User: The target is a two-component system response regulator from Desulfuromonas sp.

Target sequence: MERSRWPGMVRQLMAKTVLVVDDSASTRQTVTFVLGRSGYSVVAAIDGIDALRKIAEEPIDLIVTEVNMPNLSGVDFVEEVRKSEGCVDIPVIVLTIENDQKVRKRMKQLDCADWLEKPLKTESLLSSVESALANSGGKH

Starting nanobody sequence: QVQLQESGGGLVQAGGSLRLSCAASGSISSRNVLTWYRQAPGKQREWVATMYGGKGKFYASSVEGRFTLSRDNAKNTVYLQMNSLKPEDTAVYYCNLFQRGRDYWGQGTQVTVSS

Structure prediction before any mutation:
Amino acid sequence: MERSRWPGMVRQLMAKTVLVVDDSASTRQTVTFVLGRSGYSVVAAIDGIDALRKIAEEPIDLIVTEVNMPNLSGVDFVEEVRKSEGCVDIPVIVLTIENDQKVRKRMKQLDCADWLEKPLKTESLLSSVESALANSGGKH
Amino acid sequence: QVQLQESGGGLVQAGGSLRLSCAASGSISSRNVLTWYRQAPGKQREWVATMYGGKGKFYASSVEGRFTLSRDNAKNTVYLQMNSLKPEDTAVYYCNLFQRGRDYWGQGTQVTVSS
């Protein structure tokens, strides 16, 4: 097996860290597998409270979050992210079965980069993550 | 290196009030997450309320409007004011502080609400 950078395989020694926030174990596992294969470091959280703990502990480059979760909702969690020093510009992608237009509008007001519907499509997730990270780099 | 001590629990009749305290000692990060949980006998631990970074305040739907978080920075103490108490609020209440990758737990304080 070749080292991660050679040949035909790129290993990112400066991997971006993605926080996935979802109360579904299968969703957390699938997102972790898909993004991990593409060279991202993935941290998982089971709800908005757990997500706040992860953000308090380590730098996060992008968030993928559900909306409807026990304890702290995705909307409330993202509201707190947008208030927090050092976190205000973290790109957020919503991944949900939720289709309420009021919720979708609220997340857009919170500057969410994309809204992805479940069931998860690998190509859509990867494309959204790549695009959100590219635009985030341009904002600085 | 952080110690938490809960206090303020007791017996109260339905409709009454109690104020719980979570006093923290040691080095406290400005990026801490302080959470109140409760656990009734034979039930799973339940989230009650969270203070993020000493400012953000979040409540479980079962207690919103009745319970209020506040902080005394000089004493490094977070309070949970519990009003309009109901028998279903009966539980041991635990304070958790999460910071620098570690959880710190208090001993718990019993709250009993008689009908």

All structures here are computed models, and the binding outcomes are predicted from them, not measured.

Numbering each chain sequentially, what does the first step, V33W/T35L/Y52F in the nanobody, do?

Reply: V33 in CDR1 rests against target R53, T35 has no consistent partner, and Y52 in CDR2 lies against target L52 and E80. Together the replacements are predicted to weaken binding greatly, so the starting design remains the current lead. No reliable bound arrangement emerges. Tryptophan may be too bulky beside target R53, but the three effects cannot be separated.

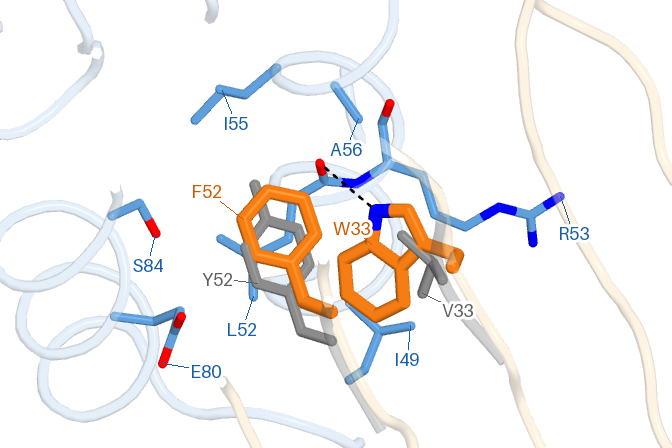
Binder Y52F and V33W near target L52, R53 and E80, with old side chains gray, new ones orange and target residues blue. These views use one predicted model apiece and draw its polar contacts as dashes; some don't hold up in repeat predictions, and the text doesn't count them.

User: What about Y52A alone?

Reply: This removes the ring that meets target L52 and E80. The variant outperforms the start in silico and becomes the current lead. A52 still touches target E80, the backbone of binder G56 gains a hydrogen bond to that glutamate, and binder F58 now reaches target D76. A smaller side chain probably lets CDR2 settle closer to this helix.

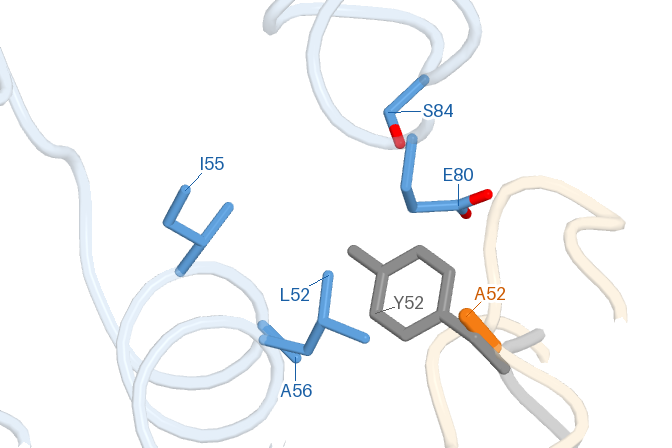
Binder Y52A with target L52 and E80.

User: With Y52A in place, how does F58D fare?

Reply: F58 in CDR2 lies across target L72, D76 and E80. The result is a large predicted loss, and the replacement is dropped. The nanobody can no longer be placed with confidence, plausibly because aspartate gives up the ring's packing and brings negative charge toward two acidic target residues.

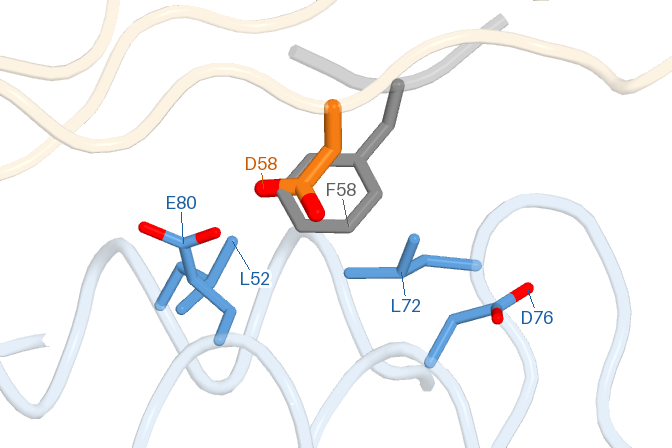
Binder F58D beside target L72, D76 and E80.

User: And G54R/F98Q?

Reply: The G54 backbone in CDR2 hydrogen-bonds to target E80, while F98 in CDR3 leans on target R53 and E57. This pair is predicted to be strongly deleterious and is not kept. The model settles on no clear complex. Losing glycine could distort CDR2, and glutamine could pack less well than phenylalanine; either might be responsible.

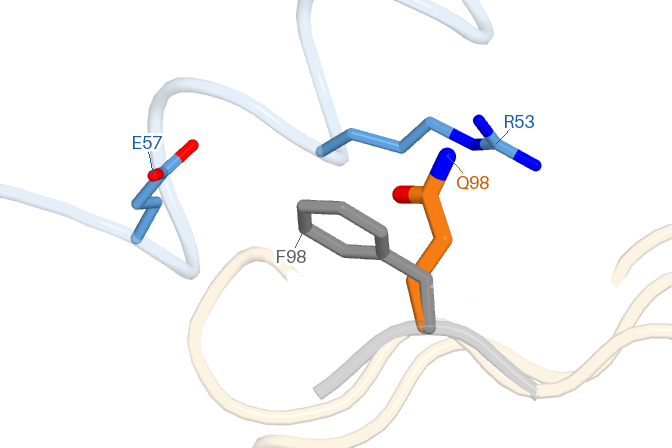
Binder F98Q, overlaid on the earlier design's pose, near target R53 and E57.

User: What happens with R31Y?

Reply: In the current lead, R31 of CDR1 only grazes target I55, A56 and E85. Tyrosine underperforms by a wide margin in silico, so arginine stays. There is no dependable pose to inspect, and such light original contacts do not explain a loss this large.

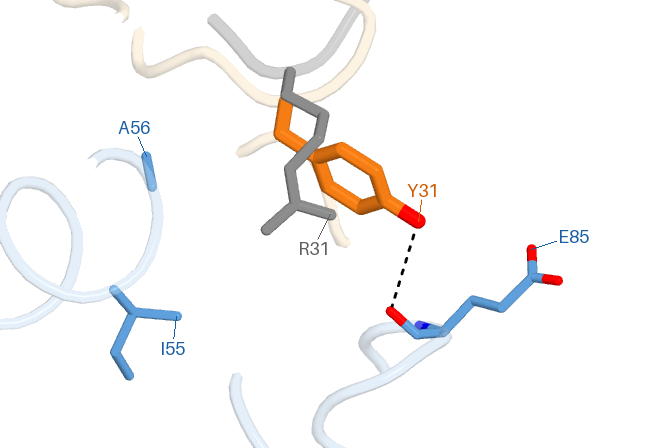
Binder R31Y near target I55, A56 and E85.

User: How does F98L compare?

Reply: It replaces the ring resting on target R53 and E57. The step is predicted to be neutral, leaving the current lead unchanged. L98 retains both partners and adds target K54, while binder F58 loses touch with target D76. This suggests that a nonpolar side chain can serve at position 98 without being aromatic.

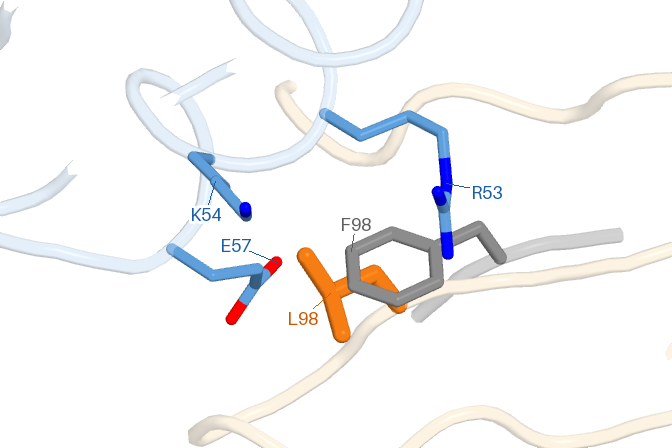
Binder F98L with target R53, K54 and E57.

User: What does G53R/K55R do?

Reply: G53 and K55, both in CDR2, make only glancing contact with target E80. The replacements are predicted to weaken binding sharply, and neither carries forward. No convincing complex forms in the model. Although arginine can pair with glutamate, two long side chains may crowd a loop that approaches the target with its backbone.

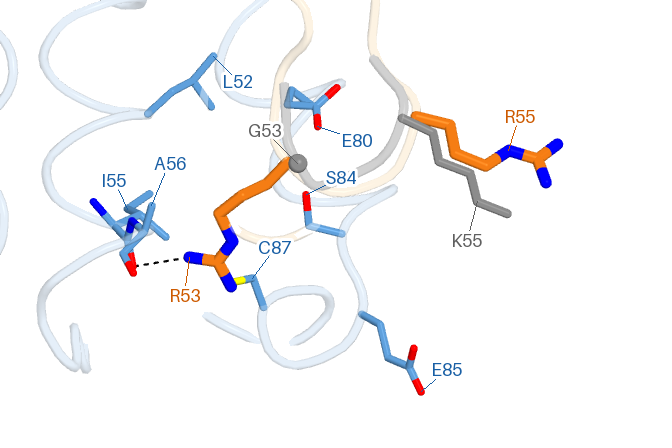
Binder G53R/K55R near target E80, S84 and E85.

User: What about G54R by itself?

Reply: G54 offers a backbone hydrogen bond to target E80. Arginine brings a large predicted loss, so glycine is retained. The bound position becomes uncertain, perhaps because the turn needs glycine's flexibility or small size. This replacement could account for the earlier G54R/F98Q result, which leaves the effect of F98Q unknown.

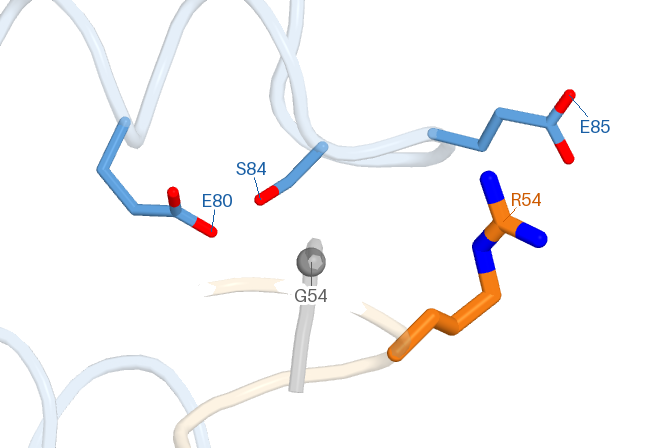
Binder G54R beside target E80, S84 and E85.

User: How does T50D/F58H/G101E turn out?

Reply: T50 in CDR2 sits against target I49, F58 covers target L72, D76 and E80, and G101 in CDR3 brushes target E57. The combination is predicted to be highly deleterious and is set aside. Its new contacts cannot be read reliably. A charge against target I49, poorer packing by histidine or repulsion from target E57 could each contribute.

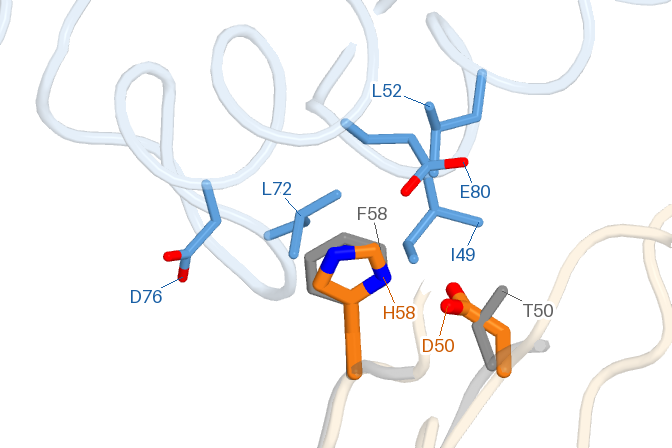
Binder F58H and T50D, overlaid on the earlier design's pose, with target I49, L72, D76 and E80.

User: What is the prediction for F98E?

Reply: The phenylalanine contacts target R53 and E57. Glutamate severely underperforms the current lead in silico and is discarded. The variant has no well-defined binding mode. A salt bridge with target R53 might seem possible, but lost nonpolar packing and the nearby negative charge of target E57 probably outweigh it, consistent with leucine being tolerated here.

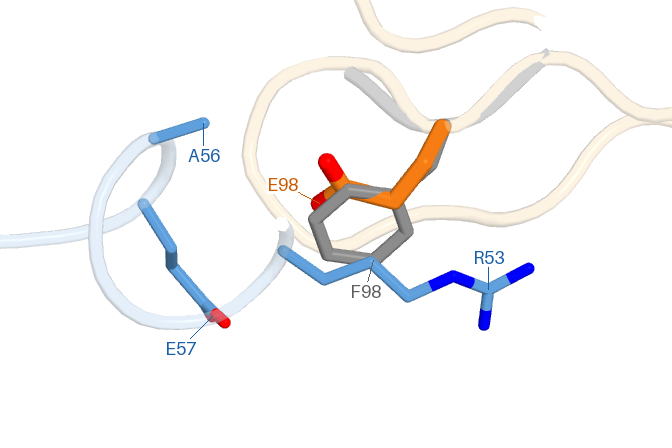
Binder F98E, overlaid on the earlier design's pose, near target R53, A56 and E57.

User: And K55G?

Reply: K55 just skims target E80. Removing its side chain is predicted to strengthen binding, making Y52A/K55G the current lead. G55 forms a backbone hydrogen bond to target E80. Added flexibility likely helps the loop turn its backbone toward the carboxylate, which appears more useful than a loosely placed positive charge.

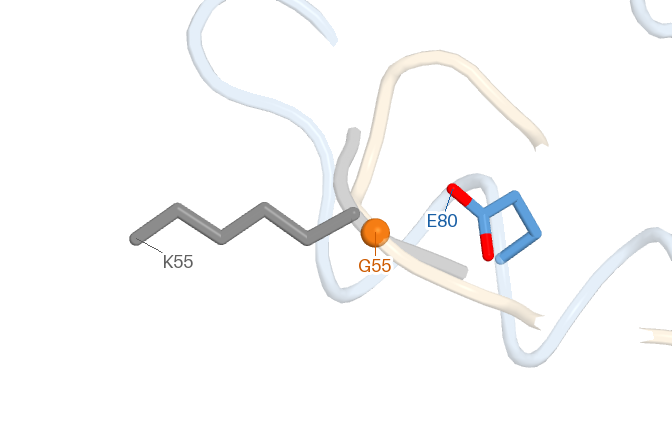
Binder K55G with target E80.

User: From there, what does R31K/F58Y/R102G do?

Reply: R31 now hydrogen-bonds to the backbone of target I55 and A56 and rests on the latter. F58 still covers target L72, D76 and E80, and R102 in CDR3 has no lasting contact. The step is a predicted gain, and all three replacements join the current lead.

Y58 keeps the ring's contacts and adds a hydrogen bond to target E80, while K31 only brushes target A56 and E85. Binder V33 loses its contact with target R53, and binder G55 its bond to target E80. The tyrosine hydroxyl is a plausible contributor, but no variant isolates it.

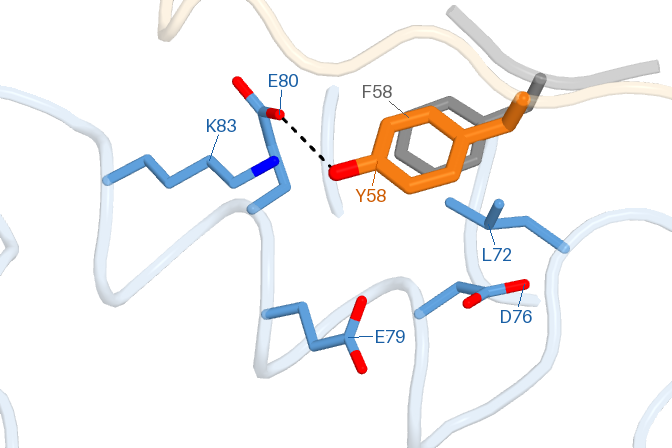
Binder F58Y among target L72, D76 and E80.

User: How about N32F/R100K?

Reply: N32 in CDR1 has no stable partner on the target, and R100 in CDR3 lightly touches target A56 and E57. The pair is predicted to be beneficial and is carried forward. F32 likewise lacks a partner and K100 remains peripheral, though binder K31 now settles against target A56. The effect may be indirect, through loop shape, as the contacts explain little.

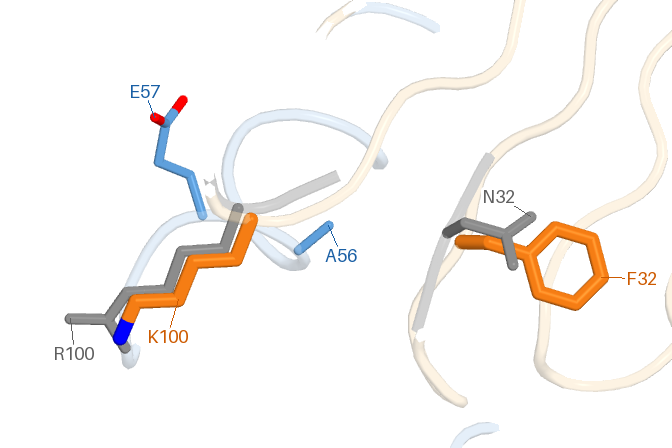
Binder N32F/R100K with target A56 and E57.

User: What comes of V33T/G53M?

Reply: In this design V33 rests on target L52, and G53 grazes target E80. Predicted binding is essentially unchanged, so the current lead stands. T33 has no persistent contact, and M53 brushes target I55, E80 and S84. Binder K100 and G101 gain hydrogen bonds with target E57, while binder K31 loses its packing on target A56. These shifts may offset one another.

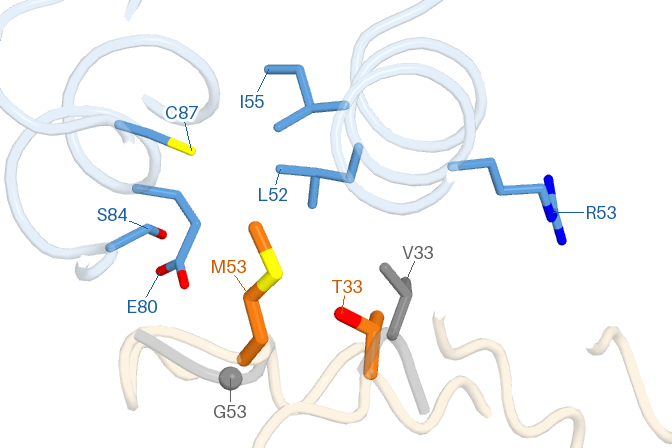
Binder V33T/G53M near target L52, I55, E80 and S84.

User: And F98Y?

Reply: F98 now lies against target R53 and A56. Tyrosine performs about equally in silico and is not adopted. Y98 keeps target R53 and hydrogen-bonds to target E57 but no longer rests on target A56, while binder K100 gains packing against target E57. The new interactions may simply compensate for the lost one.

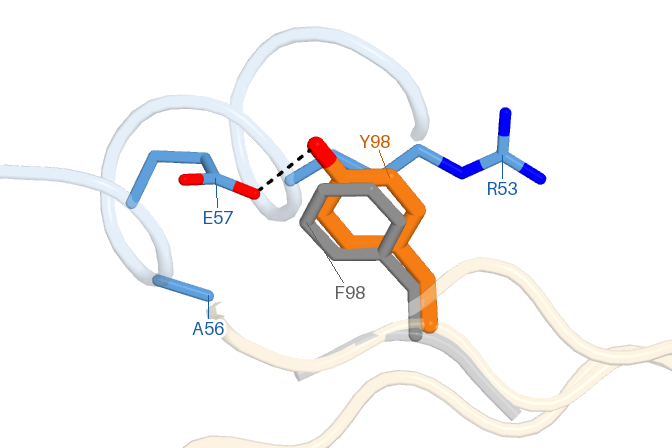
Binder F98Y beside target R53, A56 and E57.

User: Which design is best overall, and what does this target want from a binder?

Reply: The best carries R31K/N32F/Y52A/K55G/F58Y/R100K/R102G. It far outperforms the start in silico and has a confidently modeled interface.

Final sequence: QVQLQESGGGLVQAGGSLRLSCAASGSISSKFVLTWYRQAPGKQREWVATMAGGGGKYYASSVEGRFTLSRDNAKNTVYLQMNSLKPEDTAVYYCNLFQKGGDYWGQGTQVTVSS

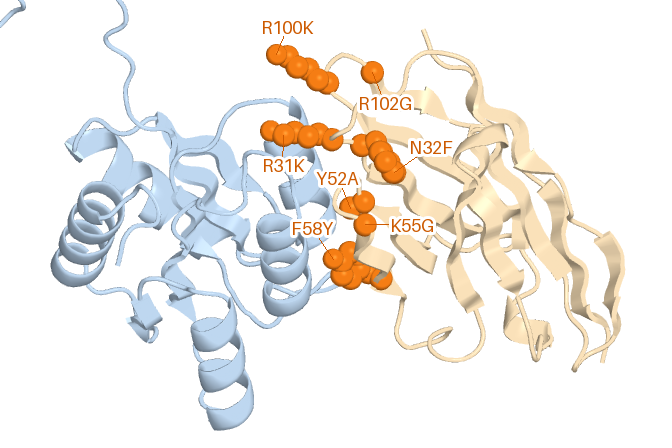
The whole final complex, with the target pale blue, the binder pale orange and side chains that differ from the start as orange spheres.

The predictions favor a compact CDR2 that presents its backbone to target E80: alanine at 52 and glycines at 54 to 56, with G54 and G56 making the hydrogen bonds. They also favor phenylalanine or tyrosine at binder position 58 over target L72, D76 and E80. Binder position 98 suits a sizable, largely nonpolar side chain against target R53, with phenylalanine, leucine and tyrosine performing similarly.

The rest of the modeled interface pairs binder framework W47 with target I49, N71 and L72, binder T50 with target I49, binder V33 with target L52, and binder K31 with target A56, while binder N96 hydrogen-bonds to target R53. No step varies W47 or N96, so their requirements are untested.

The predictions argue against aspartate at binder position 58, glutamate at 98, arginine at 54 and tyrosine at 31. Tryptophan at 33, aspartate at 50 and arginines at 53 and 55 are suspect only from combined replacements. Around the target's acidic E80, the models prefer close backbone approach and ring packing to added arginines.